An arginine, long and positively charged, sits next to last in the chain of the target, a bacterial GIY-YIG domain-containing protein.

Target sequence: MVYFVYIIQSDKDGSYYIGYTSDLEERVERHNQGRSAFTRSKAPWKLIYQEFFSSKSEAMRRENERKRKKTRAYIDSLVRASRA

Starting antibody Fv: VH: EVQLVESGGGLVQPGGSLRLSCAASGFTFSSFWMNWVRQAPGKGLEWVGEIMNETRDYTTHYAESVKGRFTISRDDSKNSLYLQMNSLKTEDTAVYYCARLGGLHRLYLNERELEDPWGQGTTVTVSS VL: DIVMTQTPLSLSVTPGQPASISCKSSQSLQIDDDLNVLNWVLQKPGQSPQRLIYEASYRSSGVPDRFSGSGSGTDFTLKISRVEAEDVGVYYCMQILSTITFGQGTKLEIK

Folding the sequences together gives this model.
Amino acid sequence: MVYFVYIIQSDKDGSYYIGYTSDLEERVERHNQGRSAFTRSKAPWKLIYQEFFSSKSEAMRRENERKRKKTRAYIDSLVRASRA
Amino acid sequence: EVQLVESGGGLVQPGGSLRLSCAASGFTFSSFWMNWVRQAPGKGLEWVGEIMNETRDYTTHYAESVKGRFTISRDDSKNSLYLQMNSLKTEDTAVYYCARLGGLHRLYLNERELEDPWGQGTTVTVSS
Amino acid sequence: DIVMTQTPLSLSVTPGQPASISCKSSQSLQIDDDLNVLNWVLQKPGQSPQRLIYEASYRSSGVPDRFSGSGSGTDFTLKISRVEAEDVGVYYCMQILSTITFGQGTKLEIK
């Protein structure tokens, strides 16, 4: 089972949302359809970063770390390191 | 399989211009940031600049030594990377490499995408 | 710019002996607890550069296990447990945290 930690950015105001999922395409579409209360008012969203894990516990740990650190500078560092 | 091939190097006088090309194959070129790196004779590696992908609006960054004189561009429909060099100086004499640099083991599902391919290089000589 | 400083700049090693190269960055390269964006690159004589190590400690495909990378933050080390003749070349550390910069290079020779 592959798990994803992801970051999406609002086209509306540039804000970030960090999550994890086992089905990345479905989850991003759900945010863009306004199915989550936290993301509904800021759709549409663009995927700007993703990271794979083979363990749910590692994915959850990484998601929590990114939420704790979620400054613009930190997010920019992750995107630059991916270089994709 | 994954391949980068530079071309367009040659001899040019100071103040002249030259355009380098890099043809990419074996990977989804449009998804990746691309880089130019150069190496002066007998010297170490020096990063020249980068161009990001469409998601990052094709943003470019340059080393201070070339800023204002060099322009990086890409054509994703042709899997091609370019370096336009203007106002050339003798210190721009180098072998120029195109390269895909980066990659985190957790960003990719297959080993091909974890590679950091470099081209064979093309030689630019700026001399009177 | 993030300055990368390598020591030594030149290293002469008897075949079968270990070698160690240090790389220090002017800023931390650590993004996460387990993520340091530091690569090691080898340029063999007459060849294009090739990546040996990424994320400070992961070997690229095809790189022998006698090569190991370690370190975090600002201090990194590349070790070769037993140097072979084919290991001759110039070793560079490089950071990919921001704009890319390389160390000065360490020339490895066989004595």
């Amino acid at each position: 089972m592959v798990y994803f930690v992801y970051i999406i950015q609002s086209d509306k105001d540039g804000s970030y949302y960090i999550g994890y999922t086992s089905d990345l395409e479905e989850r991003v579409e759900r945010h863009n359809q306004g199915r989550s209360a936290f993301t509904r008012s800021k759709a549409p969203w663009k995927l700007i970063y993703q990271e794979f894990f083979s363990s749910k516990s590692e994915a959850m740990r990484r998601e929590n770390e990114r939420k704790r650190k979620k400054t613009r500078a930190y997010i920019d560092s992750l995107v630059r390191a991916s270089r994709a | 399989e994954v391949q980068l091939v530079e071309s367009g190097g040659g001899l040019v006088q100071p103040g002249g211009s030259l355009r380098l090309s890099c043809a990419a194959s074996g990977f989804t070129f449009s998804s990746f940031w691309m880089n130019w790196v150069r190496q002066a004779p007998g010297k170490g590696l020096e990063w020249v600049g980068e161009i990001m992908n469409e998601t990052r609006d094709y943003t470019t960054h340059y080393a201070e030594s070339v800023k204002g004189r060099f322009t990086i561009s890409r054509d994703d429909s042709k899997n091609s990377l370019y370096l336009q060099m203007n106002s050339l100086k003798t210190e721009d004499t180098a072998v120029y490499y195109c390269a895909r640099l980066g990659g985190l083991h957790r960003l990719y599902l297959n080993e091909r995408e974890l590679e950091d391919p470099w081209g064979q290089g093309t030689t630019v000589t700026v001399s009177s | 710019d993030i300055v990368m400083t390598q020591t030594p700049l030149s290293l002469s090693v008897t075949p079968g002996q270990p070698a160690s190269i240090s790389c220090k960055s002017s800023q931390s390269l650590q993004i996460d607890d387990d993520l340091n964006v530091l690569n090691w690159v080898l340029q063999k004589p007459g060849q294009s550069p090739q990546r040996l190590i990424y994320e400070a400690s992961y070997r690229s495909s095809g790189v022998p296990d006698r090569f190991s990378g370690s370190g975090s933050g600002t201090d990194f080390t590349l070790k070769i447990s037993r140097v072979e003749a084919e290991d001759v070349g110039v070793y560079y550390c490089m950071q990919i945290l921001s704009t890319i910069t390389f160390g000065q290079g360490t020339k490895l020779e066989i004595k």

All structures and binding effects here are predicted by computation, and none is measured. Binder residues carry H: for the heavy chain or L: for the light chain, and target residues have no prefix. Numbering is sequential along each chain. Each round mutates the baseline, the best design so far.

## Round 1

Problem: Does H:T55D, in CDR-H2, help or hurt?

Solution: It is predicted to hurt, so H:Thr55 stays. Neither version docks reliably, which leaves no contacts to explain the difference.

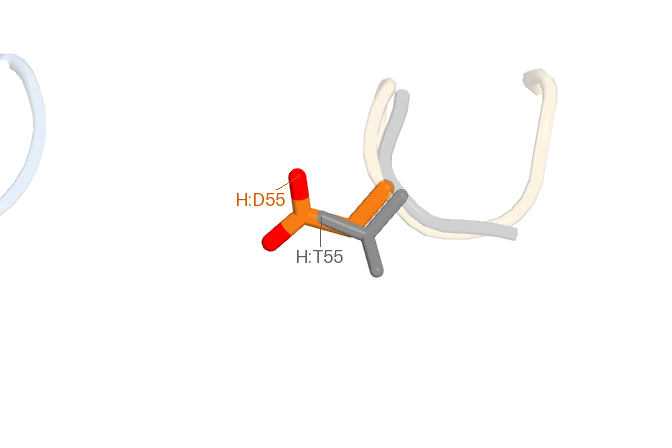
H:T55D, with the old binder laid onto the new pose and no target residue near enough to draw; close-ups show old side chains gray, new ones orange and target residues blue. Dashes in these pictures mark polar contacts in a single prediction; some don't hold up in repeat predictions, and the text doesn't count them.

## Round 2

Problem: If the baseline acquires L:I31L, in CDR-L1, which way does binding move?

Solution: Upward, by prediction, and this becomes the baseline. A credible pose appears, with L:Leu31 resting against the target's helical Ser77 and Leu78 and making a backbone hydrogen bond to Lys69. Leucine branches farther from the backbone than isoleucine, which may fit this surface better.

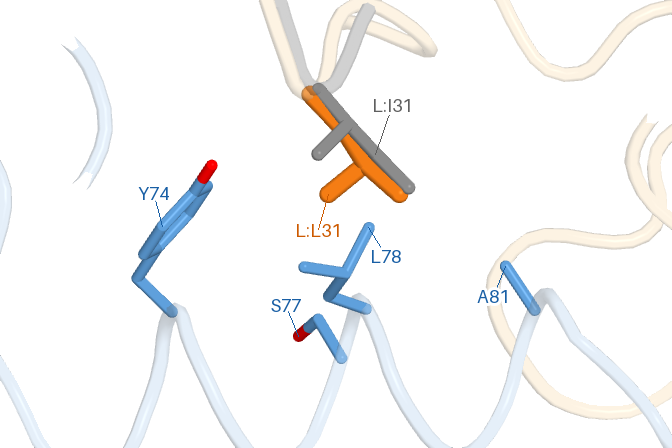
L:I31L beside target Tyr74, Ser77, Leu78 and Ala81.

## Round 3

Problem: Would swapping to H:R106G/H:L107S/L:S98D, in CDR-H3 and CDR-L3, improve our hit?

Solution: No, a large predicted setback. In the baseline, H:Arg106 lies against Glu51 and Phe53 and pairs backbones with Phe52, H:Leu107 touches Tyr49 and Ser82, and L:Ser98 makes backbone hydrogen bonds to Arg80 and Arg83. The variant has no dependable pose, perhaps because the smaller side chains give up packing along the target's strand.

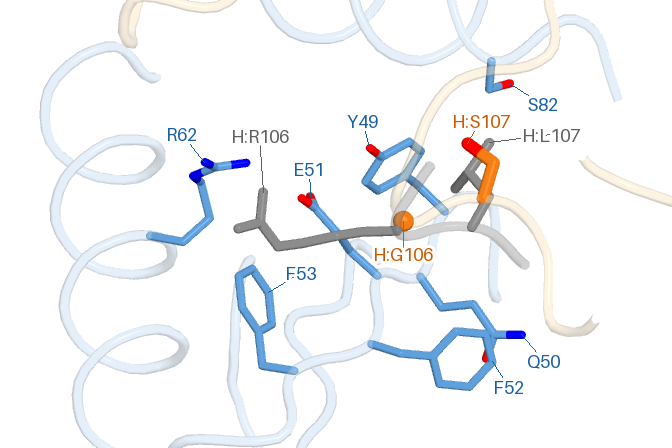
H:R106G/H:L107S laid onto the earlier pose, with target Tyr49, Glu51, Phe52 and Phe53.

## Round 4

Problem: Does H:R56V/H:R106Y/H:L107V, in CDR-H2 and CDR-H3, help or hurt?

Solution: It hurts badly in the prediction, and docking becomes uncertain. The original H:Arg56 only grazes Ile48, Val79 and Ala84, so disturbing the better-packed H:Arg106 and H:Leu107 seems the likelier cause, though no mutation is isolated.

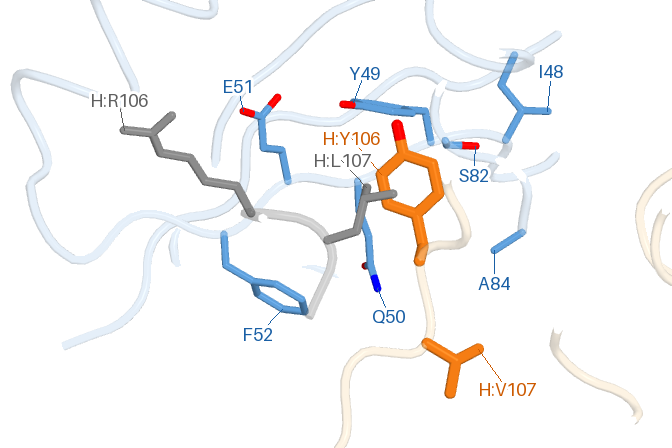
H:R106Y/H:L107V laid onto the earlier pose, with target Tyr49, Glu51, Phe52 and Ser82.

## Round 5

Problem: Suppose the baseline gains L:I100P, in CDR-L3: where does binding go?

Solution: Probably nowhere; the prediction is flat, and L:Ile100 stays. Proline gives up isoleucine's contact with Arg83, while H:Trp33 gains Val79 and H:Thr55 gains packing and a backbone hydrogen bond with Lys46. These changes may cancel.

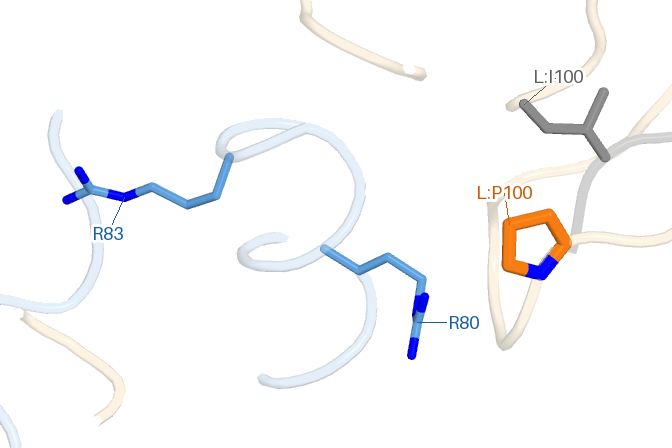
L:I100P beside target Arg80 and Arg83.

## Round 6

Problem: Would the CDR-L3 variant L:S98K improve on the baseline?

Solution: No, it is a lateral change by prediction and is not kept. Serine's backbone hydrogen bonds to Arg80 and Arg83 give way to a glancing contact with Arg80, suggesting that those bonds contribute little.

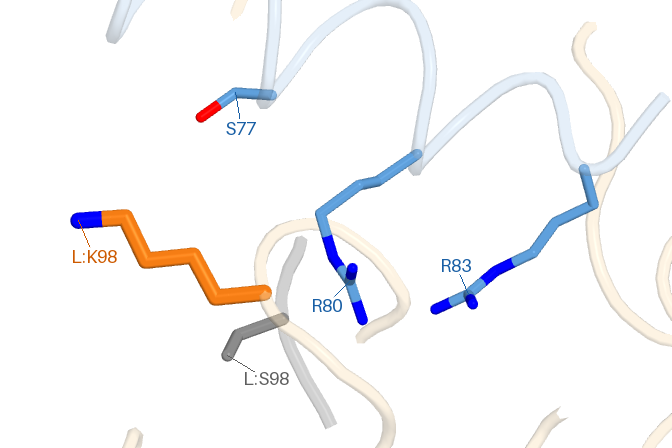
L:S98K beside target Ser77, Arg80 and Arg83.

## Round 7

Problem: Does H:S31N/H:L109P/L:I96V, in CDR-H1, CDR-H3 and CDR-L3, help or hurt?

Solution: It helps predicted binding, and all three carry forward. H:Asn31 loses serine's faint touch on Ala84, H:Pro109 meets Phe52 as leucine does, and L:Val96 trades a backbone hydrogen bond to Arg83 for light contact with Arg80 and Ala81. The benefit may be indirect, since H:Trp33 now packs against Val79 and H:Arg106 against Phe52. No single mutation can take credit.

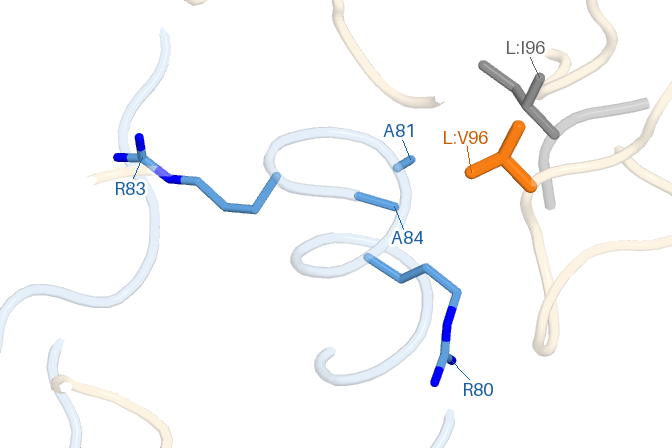
L:I96V beside target Arg80, Ala81, Arg83 and Ala84.

## Round 8

Problem: If L:D33P enters CDR-L1, which way does binding move?

Solution: Upward in the model, giving a new baseline. Aspartate skims Glu65 and Lys69, whereas proline makes no lasting contact. Proline may stiffen the loop, or removing a negative charge near Glu65 may help; the contacts do not settle it.

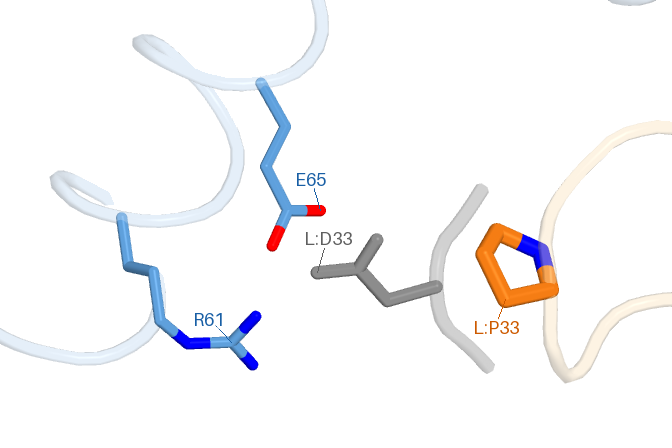
L:D33P with target Arg61 and Glu65.

## Round 9

Problem: Would adopting H:N53M, in CDR-H2, improve our hit?

Solution: No, a predicted setback. Methionine packs against Ala84, which asparagine hardly reaches. The added contact does not explain the decline, though asparagine's polar side chain might support the loop's shape.

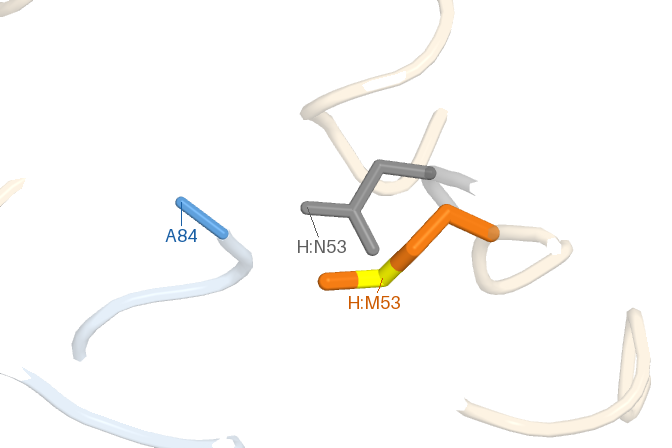
H:N53M beside target Ala84.

## Round 10

Problem: Does H:T55D/H:R56I/H:P109V, in CDR-H2 and CDR-H3, help or hurt?

Solution: It is predicted to hurt greatly. The baseline sets H:Thr55 against Lys46, H:Arg56 loosely near Gln9, Ile48 and Val79, and H:Pro109 against Phe4 and Phe52. The variant finds no convincing pose, even though aspartate could attract Lys46. H:T55D also fares worse alone in round 1, so it may share the blame.

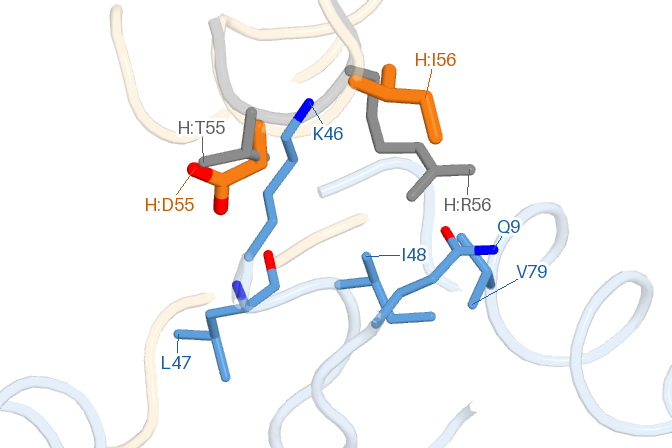
H:T55D/H:R56I laid onto the earlier pose, with target Gln9, Lys46, Ile48 and Val79.

## Round 11

Problem: Were CDR-L3 to acquire L:V96F, where would binding go?

Solution: Downward, the model suggests. Phenylalanine presses on Ala81 and Arg83, which valine only brushes, but H:Arg106 loses packing and a hydrogen bond with Phe52 and approaches the like-charged Arg66. The bulky ring may shift the binder at CDR-H3's expense.

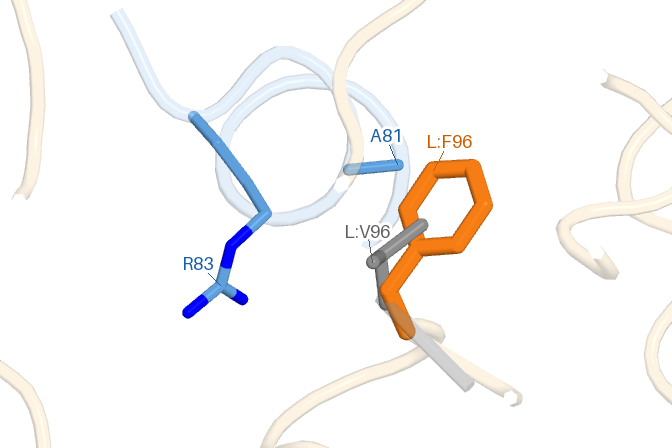
L:V96F beside target Ala81 and Arg83.

## Round 12

Problem: Would switching to H:R56F/H:L107F/H:Y108S, in CDR-H2 and CDR-H3, improve our hit?

Solution: Yes, a large predicted improvement, and the new baseline. H:Phe56 settles on Ile48 and Val79, a hydrophobic patch that plausibly suits it better than arginine. H:Phe107 retains the backbone hydrogen bond to Gln50 and takes over H:Tyr108's packing against Gln50 and Ala84, while H:Ser108 just grazes Phe52. Elsewhere, H:Thr55 gains a backbone hydrogen bond to Lys46 and H:Arg106 loses packing with Phe52. The three contributions cannot be separated.

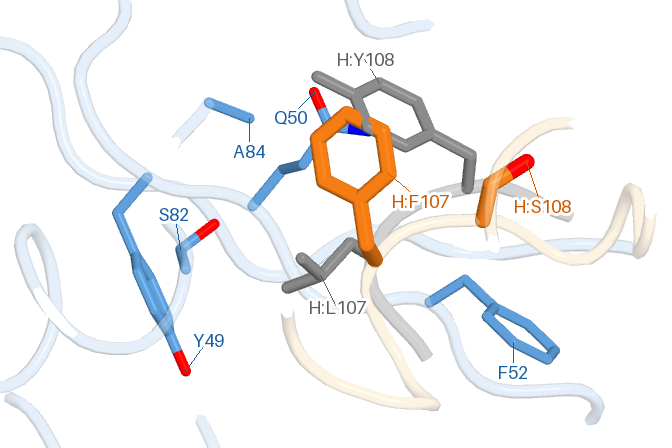
H:L107F/H:Y108S beside target Tyr49, Gln50, Phe52 and Ala84.

## Round 13

Problem: Does H:W33D/H:F107N/L:L31W, in CDR-H1, CDR-H3 and CDR-L1, help or hurt?

Solution: It hurts predicted binding severely, and no reliable pose remains. Small polar residues replace H:Trp33, which covers Val79, Arg80, Arg83 and Ala84, and H:Phe107, which covers Gln50 and Ala84. L:Trp31 may also crowd Ser77 and Leu78. Any of these could contribute.

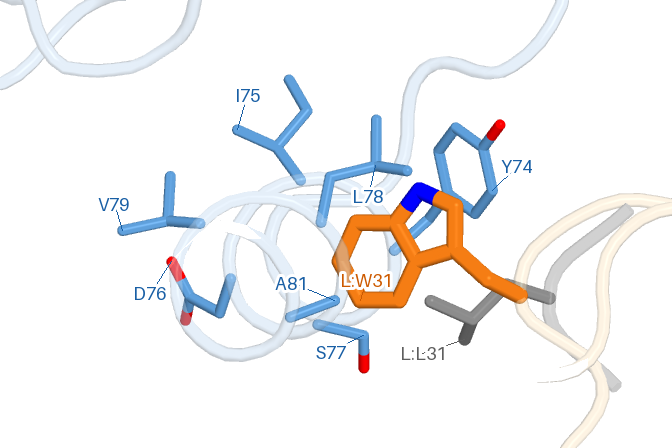
L:L31W laid onto the earlier pose, with target Tyr74, Ser77 and Leu78.

## Round 14

Problem: If CDR-H1 acquires only H:W33N, which way does binding move?

Solution: Sharply downward, by prediction. Asparagine keeps the backbone pairing and packing with Arg83 but loses Val79, Arg80 and Ala84. H:Glu50 loses its salt bridge to Arg83, and H:Phe32 and H:Phe107 leave Ala84; new contacts elsewhere with Ser82 and Tyr74 do not compensate. Tryptophan's broad ring appears to organize this whole region.

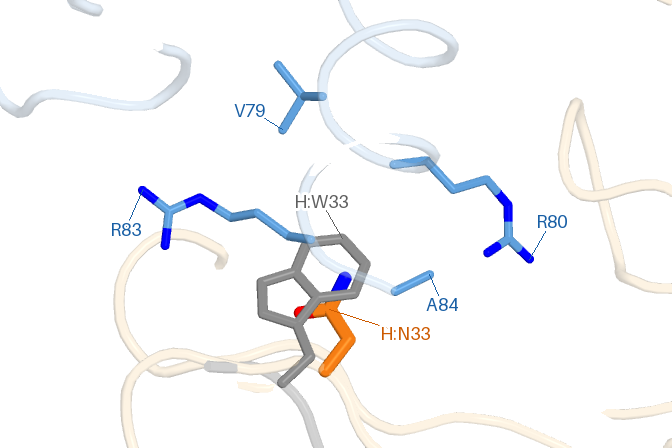
H:W33N beside target Val79, Arg80, Arg83 and Ala84.

## Round 15

Problem: Would H:P109Y, in CDR-H3, improve on the baseline?

Solution: No, a computed setback. Tyrosine keeps Phe52 but exchanges Phe4 for Val2, while L:Asp32 loses packing with Tyr74 and L:Val37 gains Ala81. Proline's compact, rigid ring may seat the loop better.

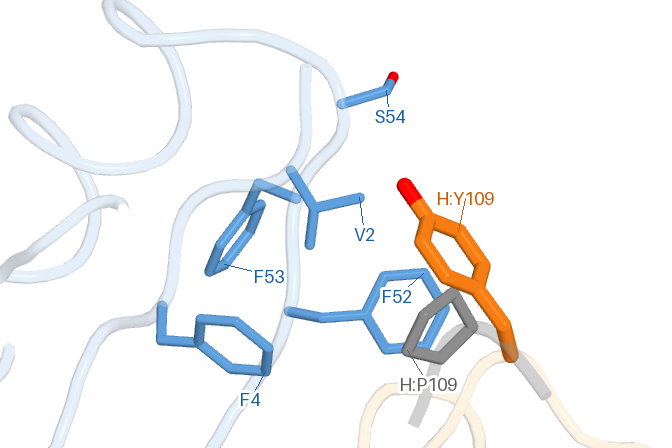
H:P109Y beside target Val2, Phe4 and Phe52.

## Round 16

Problem: Does H:P109K/H:E115Q/L:I100P, in CDR-H3 and CDR-L3, help or hurt?

Solution: It hurts in the model. H:Lys109 holds Phe52 but not Phe4, H:Gln115 stays off the target like the glutamate it replaces, and L:Pro100 gives up Arg83 for a faint touch on Arg80. Among other shifts, L:Asp32 loses Tyr74 packing and nears the like-charged Glu65. Since L:I100P is neutral on an earlier baseline, losing H:Pro109 is a plausible but unproven cause.

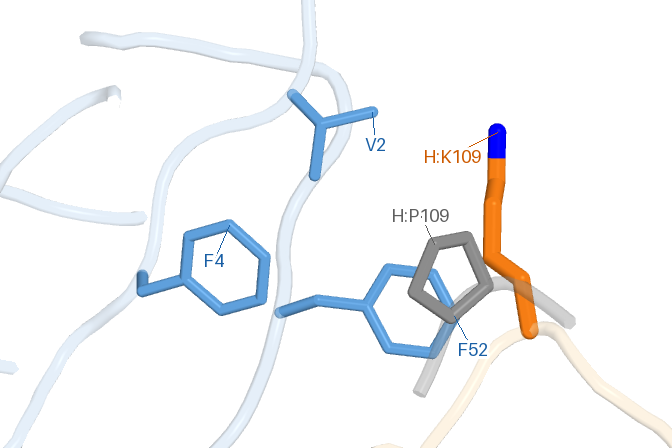
H:P109K beside target Val2, Phe4 and Phe52.

## Round 17

Problem: Suppose CDR-H3 takes on H:G103V/H:R106N/H:R112N: where does binding go?

Solution: Far downward in the prediction, with no trustworthy pose. Valine adds bulk where H:Gly103 skims Ala81 and Ser82, and asparagine is probably too short to reproduce H:Arg106's packing along Glu51 and Phe53. H:Arg112 has no stable contact to lose. The cause is not isolated.

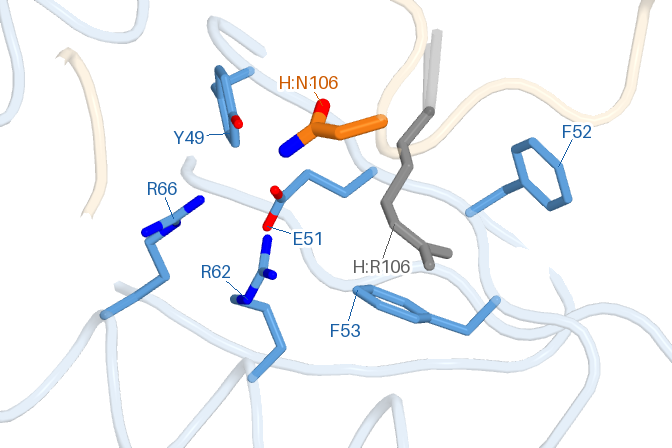
H:R106N laid onto the earlier pose, with target Glu51, Phe52, Phe53 and Arg62.

## Round 18

Problem: Would trading the baseline for H:T55V, in CDR-H2, improve our hit?

Solution: No, a predicted setback. Valine preserves the packing and backbone hydrogen bond with Lys46, and L:Val37 gains Ala81, so the contacts leave this unexplained. Threonine's neutral hydroxyl may matter, since aspartate also fares worse here.

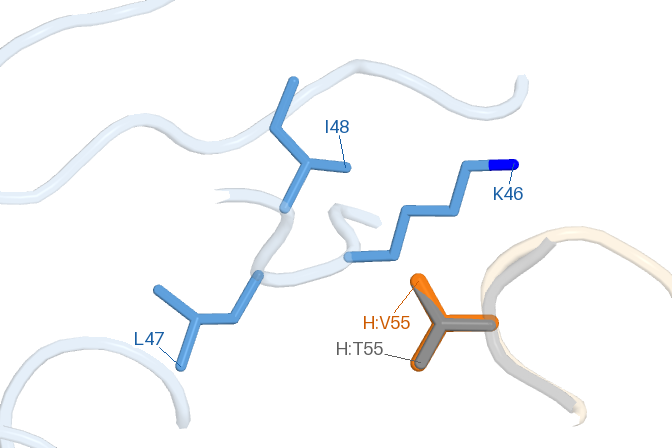
H:T55V beside target Lys46, Leu47 and Ile48.

## What does this target want?

The best design comes from round 12 and is predicted to bind far better than the start. It carries H:S31N/H:R56F/H:L107F/H:Y108S/H:L109P and L:I31L/L:D33P/L:I96V.

Final sequence: VH: EVQLVESGGGLVQPGGSLRLSCAASGFTFSNFWMNWVRQAPGKGLEWVGEIMNETFDYTTHYAESVKGRFTISRDDSKNSLYLQMNSLKTEDTAVYYCARLGGLHRFSPNERELEDPWGQGTTVTVSS VL: DIVMTQTPLSLSVTPGQPASISCKSSQSLQLDPDLNVLNWVLQKPGQSPQRLIYEASYRSSGVPDRFSGSGSGTDFTLKISRVEAEDVGVYYCMQVLSTITFGQGTKLEIK

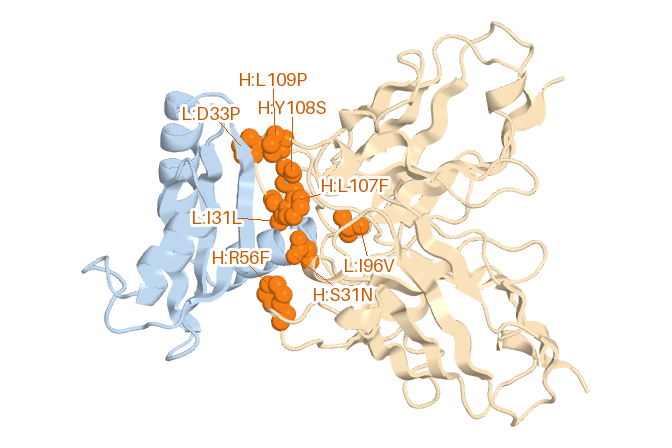
The final complex, with the target pale blue, the binder pale orange and side chains that differ from the start as orange spheres.

At the target's C-terminal end, the predictions favor a broad aromatic, H:Trp33, across Val79, Arg80, Arg83 and Ala84. The modelled interface also pairs the acidic H:Glu50 with both arginines, and L:Asp32 with Arg66 and Lys69, though neither is tested by mutation. Single mutations support leucine at L:31, against Ser77 and Leu78, and proline at L:33.

Along the strand from Lys46 to Phe53, the predictions favor the small polar H:Thr55, aromatic rings at H:Phe56 and H:Phe107, the long H:Arg106 and the compact H:Pro109. The evidence for both phenylalanines and the arginine comes only from combined mutations.

They disfavor shrinking H:Trp33, replacing H:Arg106 or H:Pro109, and putting aspartate or valine at H:55. They also disfavor extra bulk at H:53 or L:96, where closer local packing comes with weaker predicted binding.